The target is the ribosomal silencing factor RsfS from Pseudomonadota.

Target sequence: MNTAQIEQIVVAALEDIKGKDIEVINTSALTPLFERIVVASGDSNRQVRSLARNVEDKVREAGIEILSTEGEDGGEWILVDLGSVVVHVMQPAIRAYYNLEELWGGKGPARVRAASHSA

Starting minibinder sequence: SRERREAAEELLRALERADLPELAADVRRIERDPTEFFVDLLEALAEDLVPDPSVAELVEEYLRIARRDAREERRRRSR

Structure prediction before any mutation:
Amino acid sequence: MNTAQIEQIVVAALEDIKGKDIEVINTSALTPLFERIVVASGDSNRQVRSLARNVEDKVREAGIEILSTEGEDGGEWILVDLGSVVVHVMQPAIRAYYNLEELWGGKGPARVRAASHSA
Amino acid sequence: SRERREAAEELLRALERADLPELAADVRRIERDPTEFFVDLLEALAEDLVPDPSVAELVEEYLRIARRDAREERRRRSR
């Protein structure tokens, strides 16, 4: 199962539960250890949990190993770690506060955006 | 190492209480395979995501231990 196939399964699972603002960030130039971050929003703790659970169910059905799931107790931000794909399901306010797109897309962790922290 | 695992357990409990799953996932990645990239990533994300001083102290302690282990692992692989 390659990264693109995993991404397709994840996005479909998020769409099944009406995940909003689904965005895929390509991180393959930044790290050899994961290649995609998928971010989606759910409007409530229940919807965030349902989105994450459906992602887990669908990837398990496809034979994809789940390395960890974090944050299920809270329901405001749940992370499903699939190795080459990392899934973030967040309520909109939490998503805006942490702004993962800035962190990964060019401004977040200062040197992750393809440049080492050399100077 | 046992020292890193013990620090990780304390840190993971604190991160769960703080609702910071991004940092928790990075700790788990380091515990499975301590690479300098994930240690650097945890450090960078912790600077942006952890305002609570008590959690920040646990992150910094874990980072010191984890970076030591990542450097040792790199040395084993290179020779």

Every structure and outcome described here is a computed prediction, and none has been measured.

Gain, loss or no change from the binder substitutions E16Y and D48G?

Prediction: A large loss. Binder E16, in helix 1, lies near the like-charged target D73, while D48, in binder helix 3, grazes target L103 and P109. Removing a repulsion sounds helpful, yet the variant cannot be placed reliably on the target. Glycine may weaken helix 3, but either substitution could be responsible. The starting design remains the parent sequence, the best so far and the basis for the next variant.

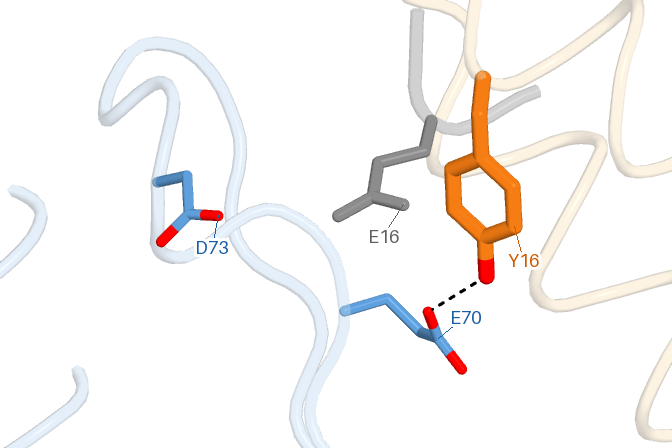
E16Y beside target E70 and D73, with the old side chain in gray, the new one in orange and target residues in blue. Here and below, any dashes link polar atoms that lie close in one sampled model; the text counts only contacts that most of the models share.

How do F37Y and A44F alter the interaction between the binder and the target?

Prediction: The interaction is greatly diminished. In helix 3, binder F37 rests against target T31 and L33, and binder A44 just reaches target P109. With both enlarged, no dependable binding arrangement emerges. Crowding is plausible, whether from the added hydroxyl or the new ring.

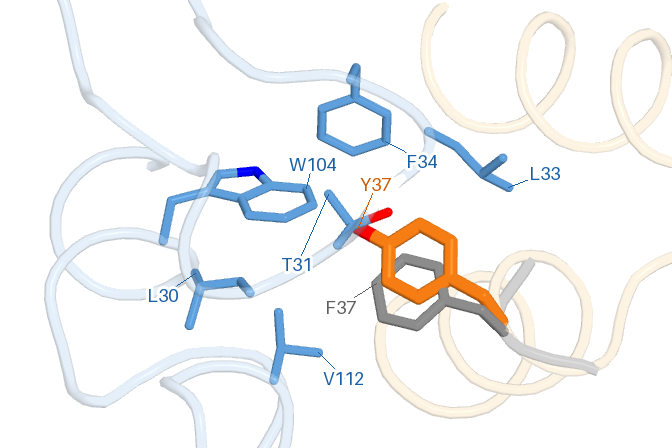
F37Y laid onto the parent's pose, near target T31, L33, F34 and W104.

Is the F38A variant worth pursuing for binding?

Prediction: Yes, it is expected to bind far better. Binder F38, in helix 3, lies against target L33 and F34, whereas alanine only brushes L33. Elsewhere, binder E22 switches its hydrogen bond from target H88 to W104, and binder F37 gains contact with target P32. The bulky ring may have kept the rest of the interface from seating well. F38A enters the parent sequence.

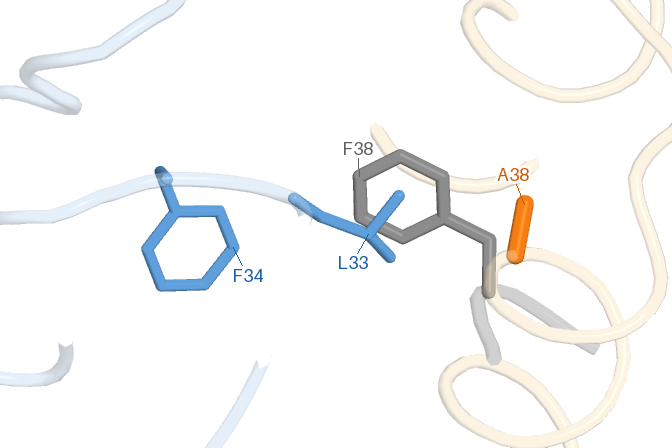
F38A beside target L33 and F34.

Does R29S give this binder better affinity for the target than the parent sequence has?

Prediction: No, much poorer modelled affinity. Binder R29, in helix 2, forms a salt bridge with target D81 and hydrogen bonds to the backbone of target L33 and G83. The serine variant has no convincing placement, probably because a short, neutral side chain can supply neither arginine's reach nor its charge.

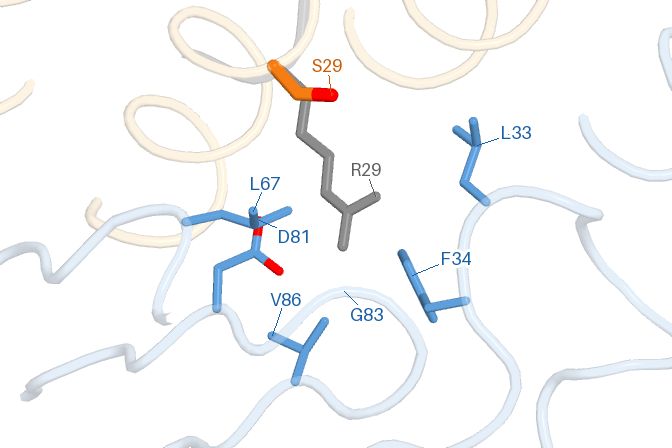
R29S laid onto the parent's pose, near target L33, D81 and G83.

Gain, loss or no change from P21S with A44L?

Prediction: A large loss. Binder P21, in helix 2, sits against target E70 and W77, and binder A44 lightly touches target P109 and V112. Once both change, the binder's position becomes uncertain. Serine gives up proline's rigid, nonpolar ring and leucine demands more room, but their effects cannot be separated.

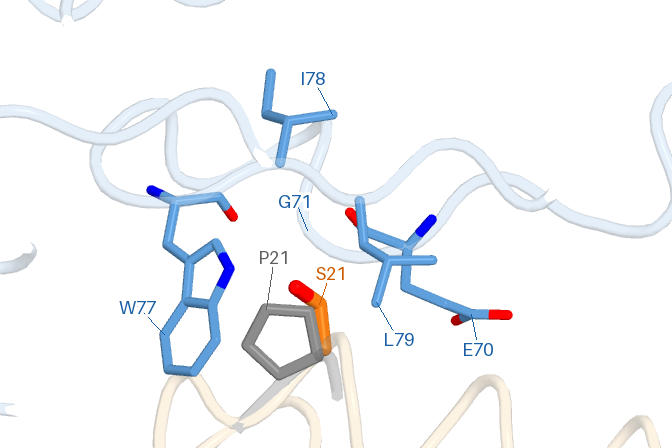
P21S laid onto the parent's pose, near target E70, W77 and L79.

What do A25K and F37E do to the interaction?

Prediction: It is sharply diminished. Binder A25, in helix 2, meets target L79, and binder F37 now lies against target P32, L33 and S116. With charges at both positions, no reliable complex is modelled. A long, charged lysine could fit poorly against a nearby leucine, although this pair alone cannot assign the blame.

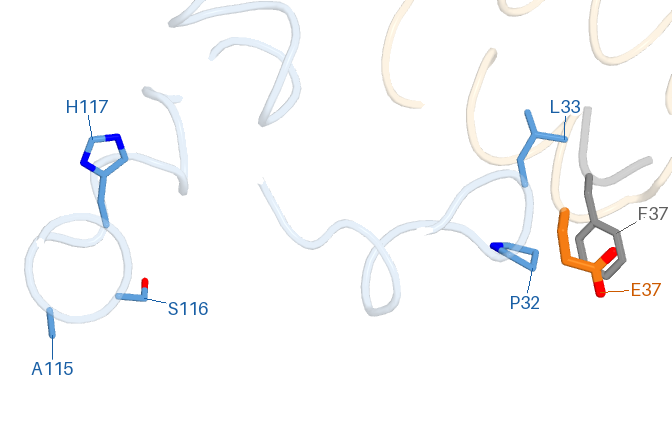
F37E with target P32, L33 and S116.

Is the D40M variant worth pursuing for binding?

Prediction: No, its predicted binding is far worse. Binder D40, in helix 3, has no lasting contact with the target, yet methionine here leaves the binder without a well-defined placement. The contacts do not explain this result.

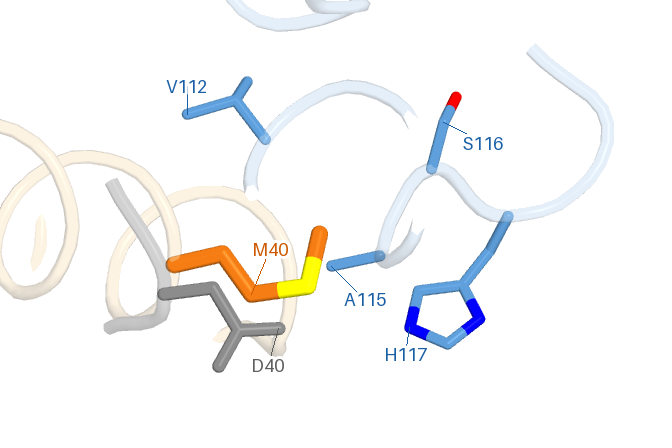
D40M laid onto the parent's pose, near target V112, A115, S116 and H117.

Do D19E and D40V give better affinity than the parent sequence has?

Prediction: No, far poorer computed affinity. Binder D19, in a loop, is close to the negative target E76, and glutamate keeps that like charge. Valine replaces binder D40, which has no steady partner on the target. The variant cannot be positioned with confidence, and the resemblance to D40M suggests that losing D40 contributes.

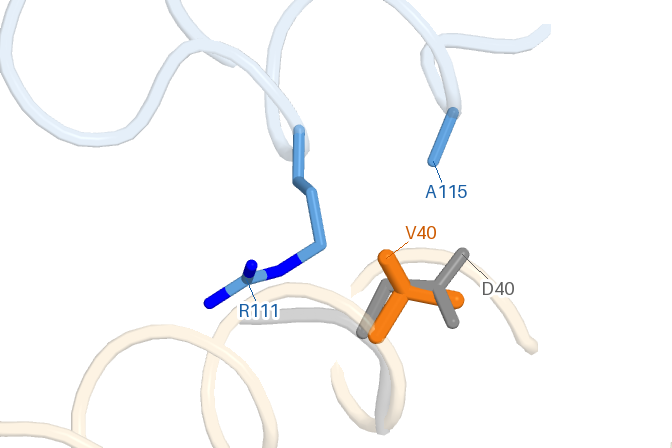
D40V laid onto the parent's pose, near target R111 and A115.

Gain, loss or no change from P21I with A44T?

Prediction: A large loss. Binder I21 keeps proline's contacts with target E70 and W77 and adds G71, I78 and L79. Binder T44 presses on target P109, which alanine only grazed, and binder A38 settles against target L33. However, binder E22 loses its packing against target L79 and H88, as does binder D48 against target L103. Added contact at the substituted positions seems to come at their neighbours' expense.

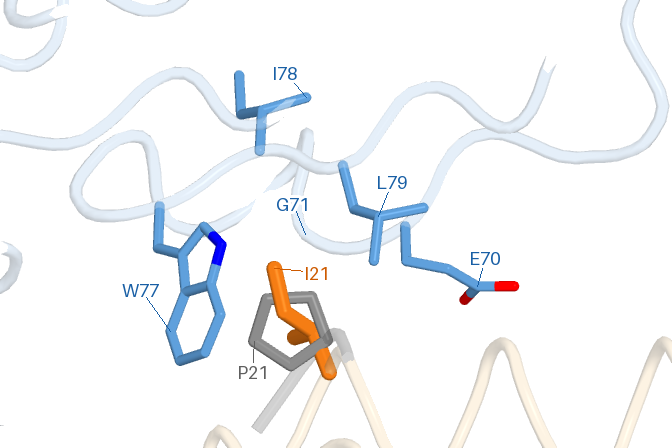
P21I with target E70, G71, W77, I78 and L79.

How do D19G and D26L alter the interaction with the target?

Prediction: The interaction is enhanced. Binder G19 sheds the like charge near target E76 and lightly touches target W77. In helix 2, binder L26 brushes target L33, where aspartate had no steady contact. Binder P21 also gains packing against target L79, and binder A38 against target L33. Less repulsion and a more nonpolar face may both help, and the two substitutions join the parent sequence together.

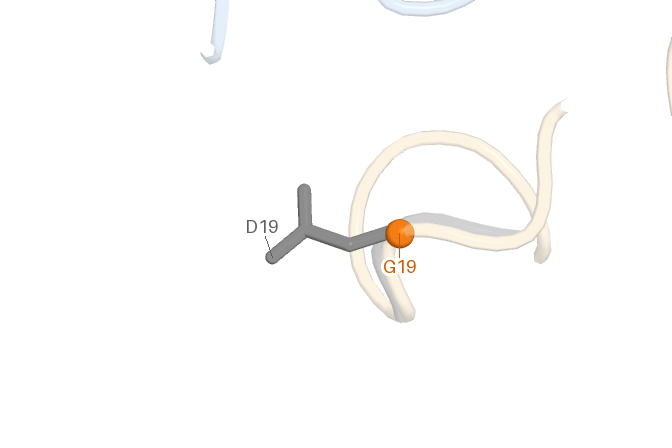
D19G, with no target residue close enough to be drawn.

Is the variant with D48P and P51R worth pursuing for binding?

Prediction: Not for binding, which is modelled as about the same. Binder D48 rests on target L103, and proline keeps only a light touch. In a loop, binder R51 gains a hydrogen bond to target Y97, where P51 had no lasting contact. These effects may cancel, or both may be small. Neither substitution is kept.

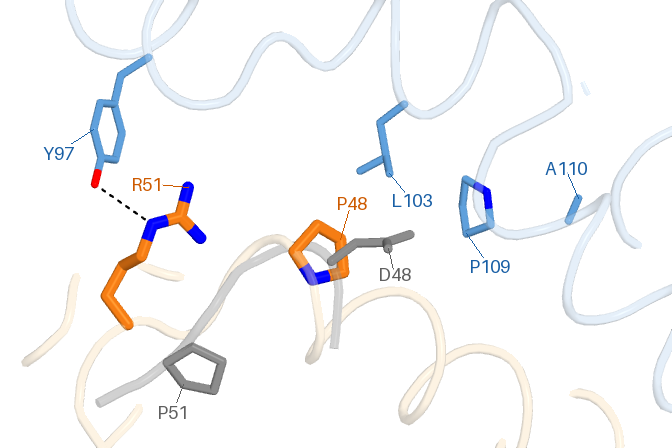
D48P and P51R with target Y97, L103, P109 and A110.

Do P21L and E22V improve on the affinity of the parent sequence?

Prediction: No, the expected affinity is much poorer. Binder L21 retains proline's partners and adds target G71. In helix 2, binder E22 lies against target W77, L79 and H88 and hydrogen bonds to W104, while valine touches target W77, L103 and W104 but cannot make that bond. The binder shifts: its F37 gains target L33, but its R32 loses a hydrogen bond to the backbone of target L67, and its L41 leaves target L33 and W104. Glutamate may help hold the binder in register, though the leucine could also drive the shift.

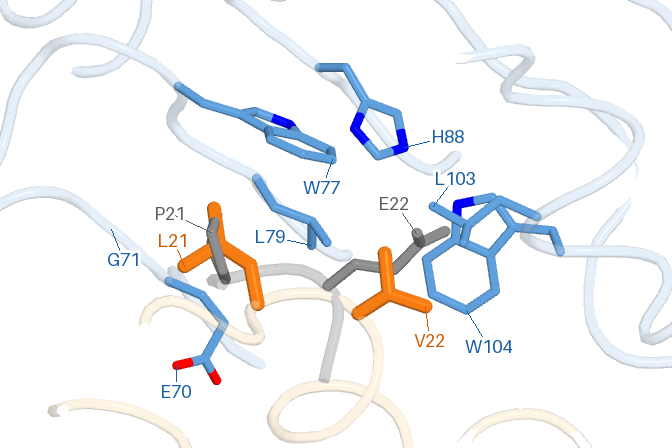
P21L and E22V with target E70, W77, L79, H88 and W104.

Gain, loss or no change from F37E with L41M?

Prediction: A gain. Binder E37 keeps phenylalanine's contact with target P32 and gives up target S116 and H117. In helix 3, binder M41 holds target L33 and W104 as leucine did, and trades target P109 for T31. Binder R28 loses its packing against target E70. Flexible methionine may suit this largely nonpolar patch, although neither substitution is tested alone. The result also suggests that A25K was the main trouble in the earlier F37E pair. F37E and L41M pass into the parent sequence.

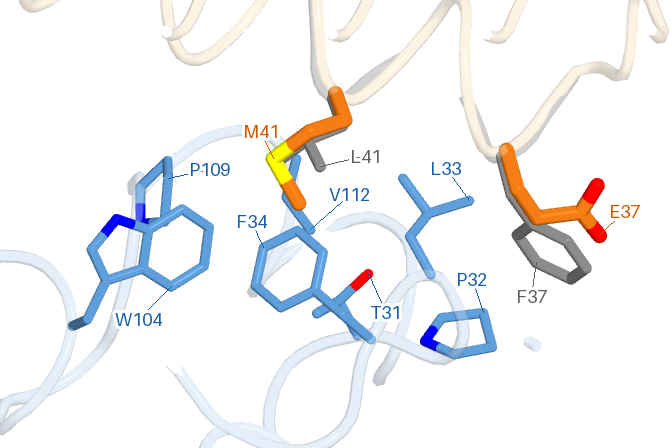
F37E and L41M with target T31, P32, L33, W104 and P109.

How does the L20K substitution alter the interaction?

Prediction: The interaction is diminished. Binder L20, in a loop, leans on target Y98. Lysine hydrogen bonds to that tyrosine instead, and binder P21 loses contact with target L79. The new polar bond apparently does not repay the lost nonpolar packing, so leucine stays.

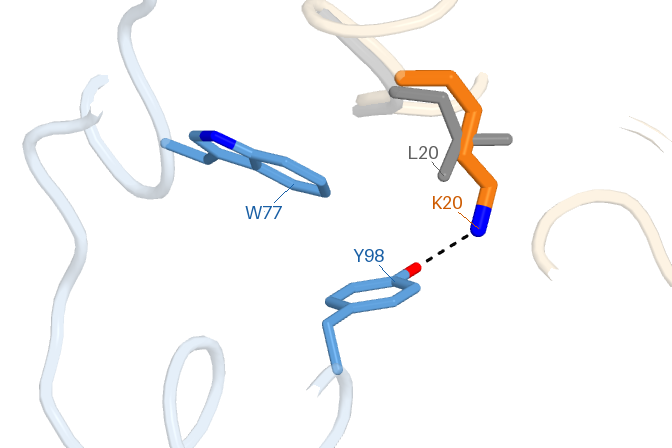
L20K beside target W77 and Y98.

Is the L49K variant worth pursuing for binding?

Prediction: Not for binding, as its computed strength is essentially unchanged. Binder L49, in helix 3, also lies against target Y98, whereas lysine skims target W77, Y98, L100 and L103. Light contacts along its hydrocarbon stem may stand in for leucine's firmer one. The parent sequence keeps L49.

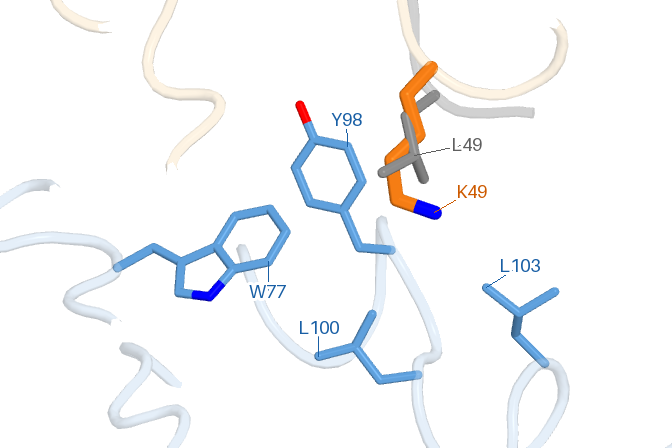
L49K with target W77, Y98, L100 and L103.

Do L26I and M41A give better affinity than the parent sequence has?

Prediction: No, poorer predicted affinity. Binder I26 loses leucine's faint contact with target L33. Binder A41 still meets L33 but falls short of target T31 and W104, and binder L45 loses target P109. Shortening methionine probably leaves this patch underfilled, though L26I may share the cost.

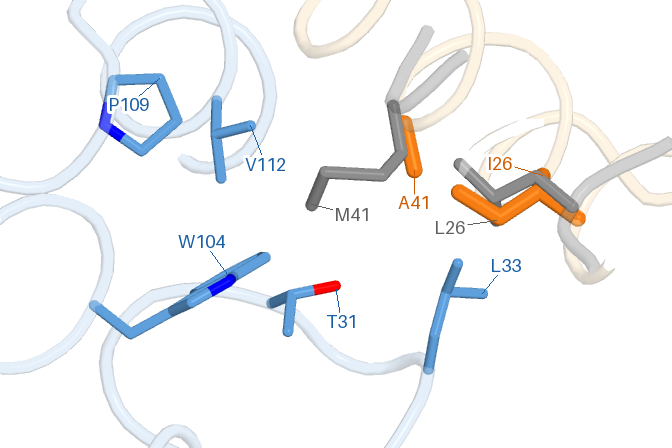
L26I and M41A with target T31, L33, W104 and P109.

Gain, loss or no change from A38V?

Prediction: Essentially no change. Binder V38 sits more firmly against target L33 than alanine does, and binder E37 also gains contact with that leucine. The position seems to have room for a modest side chain, even though phenylalanine fared much worse than alanine. The parent sequence keeps A38.

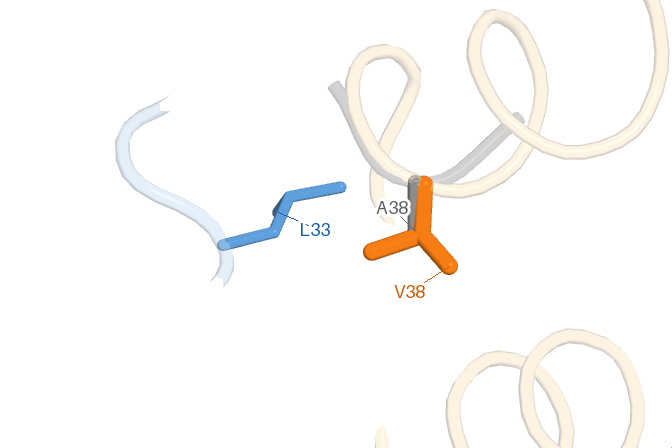
A38V beside target L33.

What do R29I and E47D do to the interaction?

Prediction: It is greatly diminished. Binder I29 only grazes target D81, losing arginine's salt bridge and backbone hydrogen bonds. In helix 3, binder E47 forms a salt bridge with target R111, which the shorter aspartate hardly reaches. Binder R32 moves its salt bridge from target E65 to D81, binder R28 leaves target S68, and binder A44 gains target P109. The rearrangement apparently cannot make up for the lost polar bonds. This agrees with R29S, but leaves the separate cost of E47D unknown.

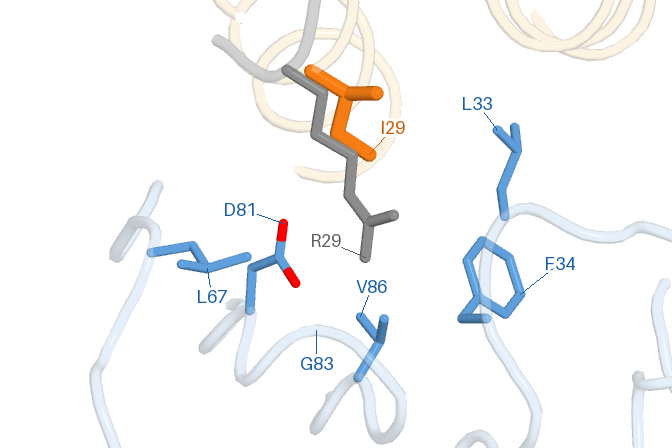
R29I with target L33, L67, D81 and G83.

The best design overall carries D19G, D26L, F37E, F38A and L41M, and is predicted to bind far better than the starting design, with a confidently modelled interface.

Final sequence: SRERREAAEELLRALERAGLPELAALVRRIERDPTEEAVDMLEALAEDLVPDPSVAELVEEYLRIARRDAREERRRRSR

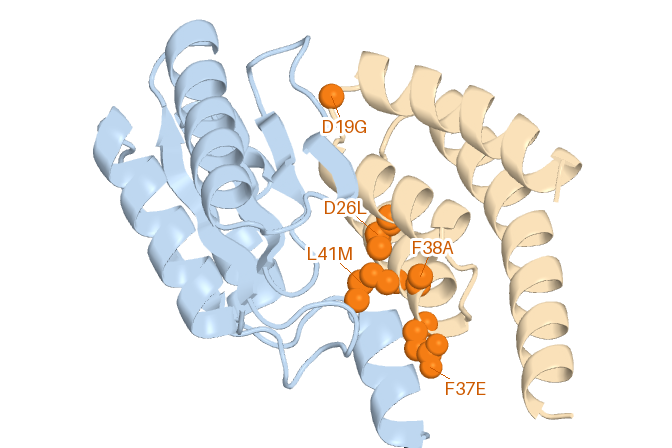
The whole final complex, with the target in pale blue, the binder in pale orange and the side chains that differ from the start as orange spheres.

What, then, does RsfS want from a binder? The predictions favor an interface carried by binder helices 2 and 3. On helix 2, the clearest preference is for arginine at 29, long and positive enough to reach target D81 and the backbone of target L33 and G83. Binder P21 and E22 fit against target W77 and L79, with E22 hydrogen bonding to target W104, and the small binder A25 also meets L79; the case for keeping these rests on paired substitutions. Binder R28 and R32 add salt bridges to target E70 and E65, respectively. In the preceding loop, leucine is favored over lysine at 20, against target Y98. Replacing the binder's aspartates at 19 and 26 with glycine and leucine helps as a pair.

On helix 3, the predictions favor alanine or valine at 38, beside target L33, and methionine at 41, against target T31, L33 and W104, together with glutamate at 37. Binder L45 covers target W104 and P109, binder E43 and E47 pair with target R111, and binder position 49 accepts leucine or lysine.

The predictions disfavor a bulky ring at binder position 38, the loss of R29, and nonpolar replacements for D40, despite its lack of a steady contact. With less certainty, because the substitutions came in pairs, they also argue against enlarging binder A44, shrinking M41 or replacing P21.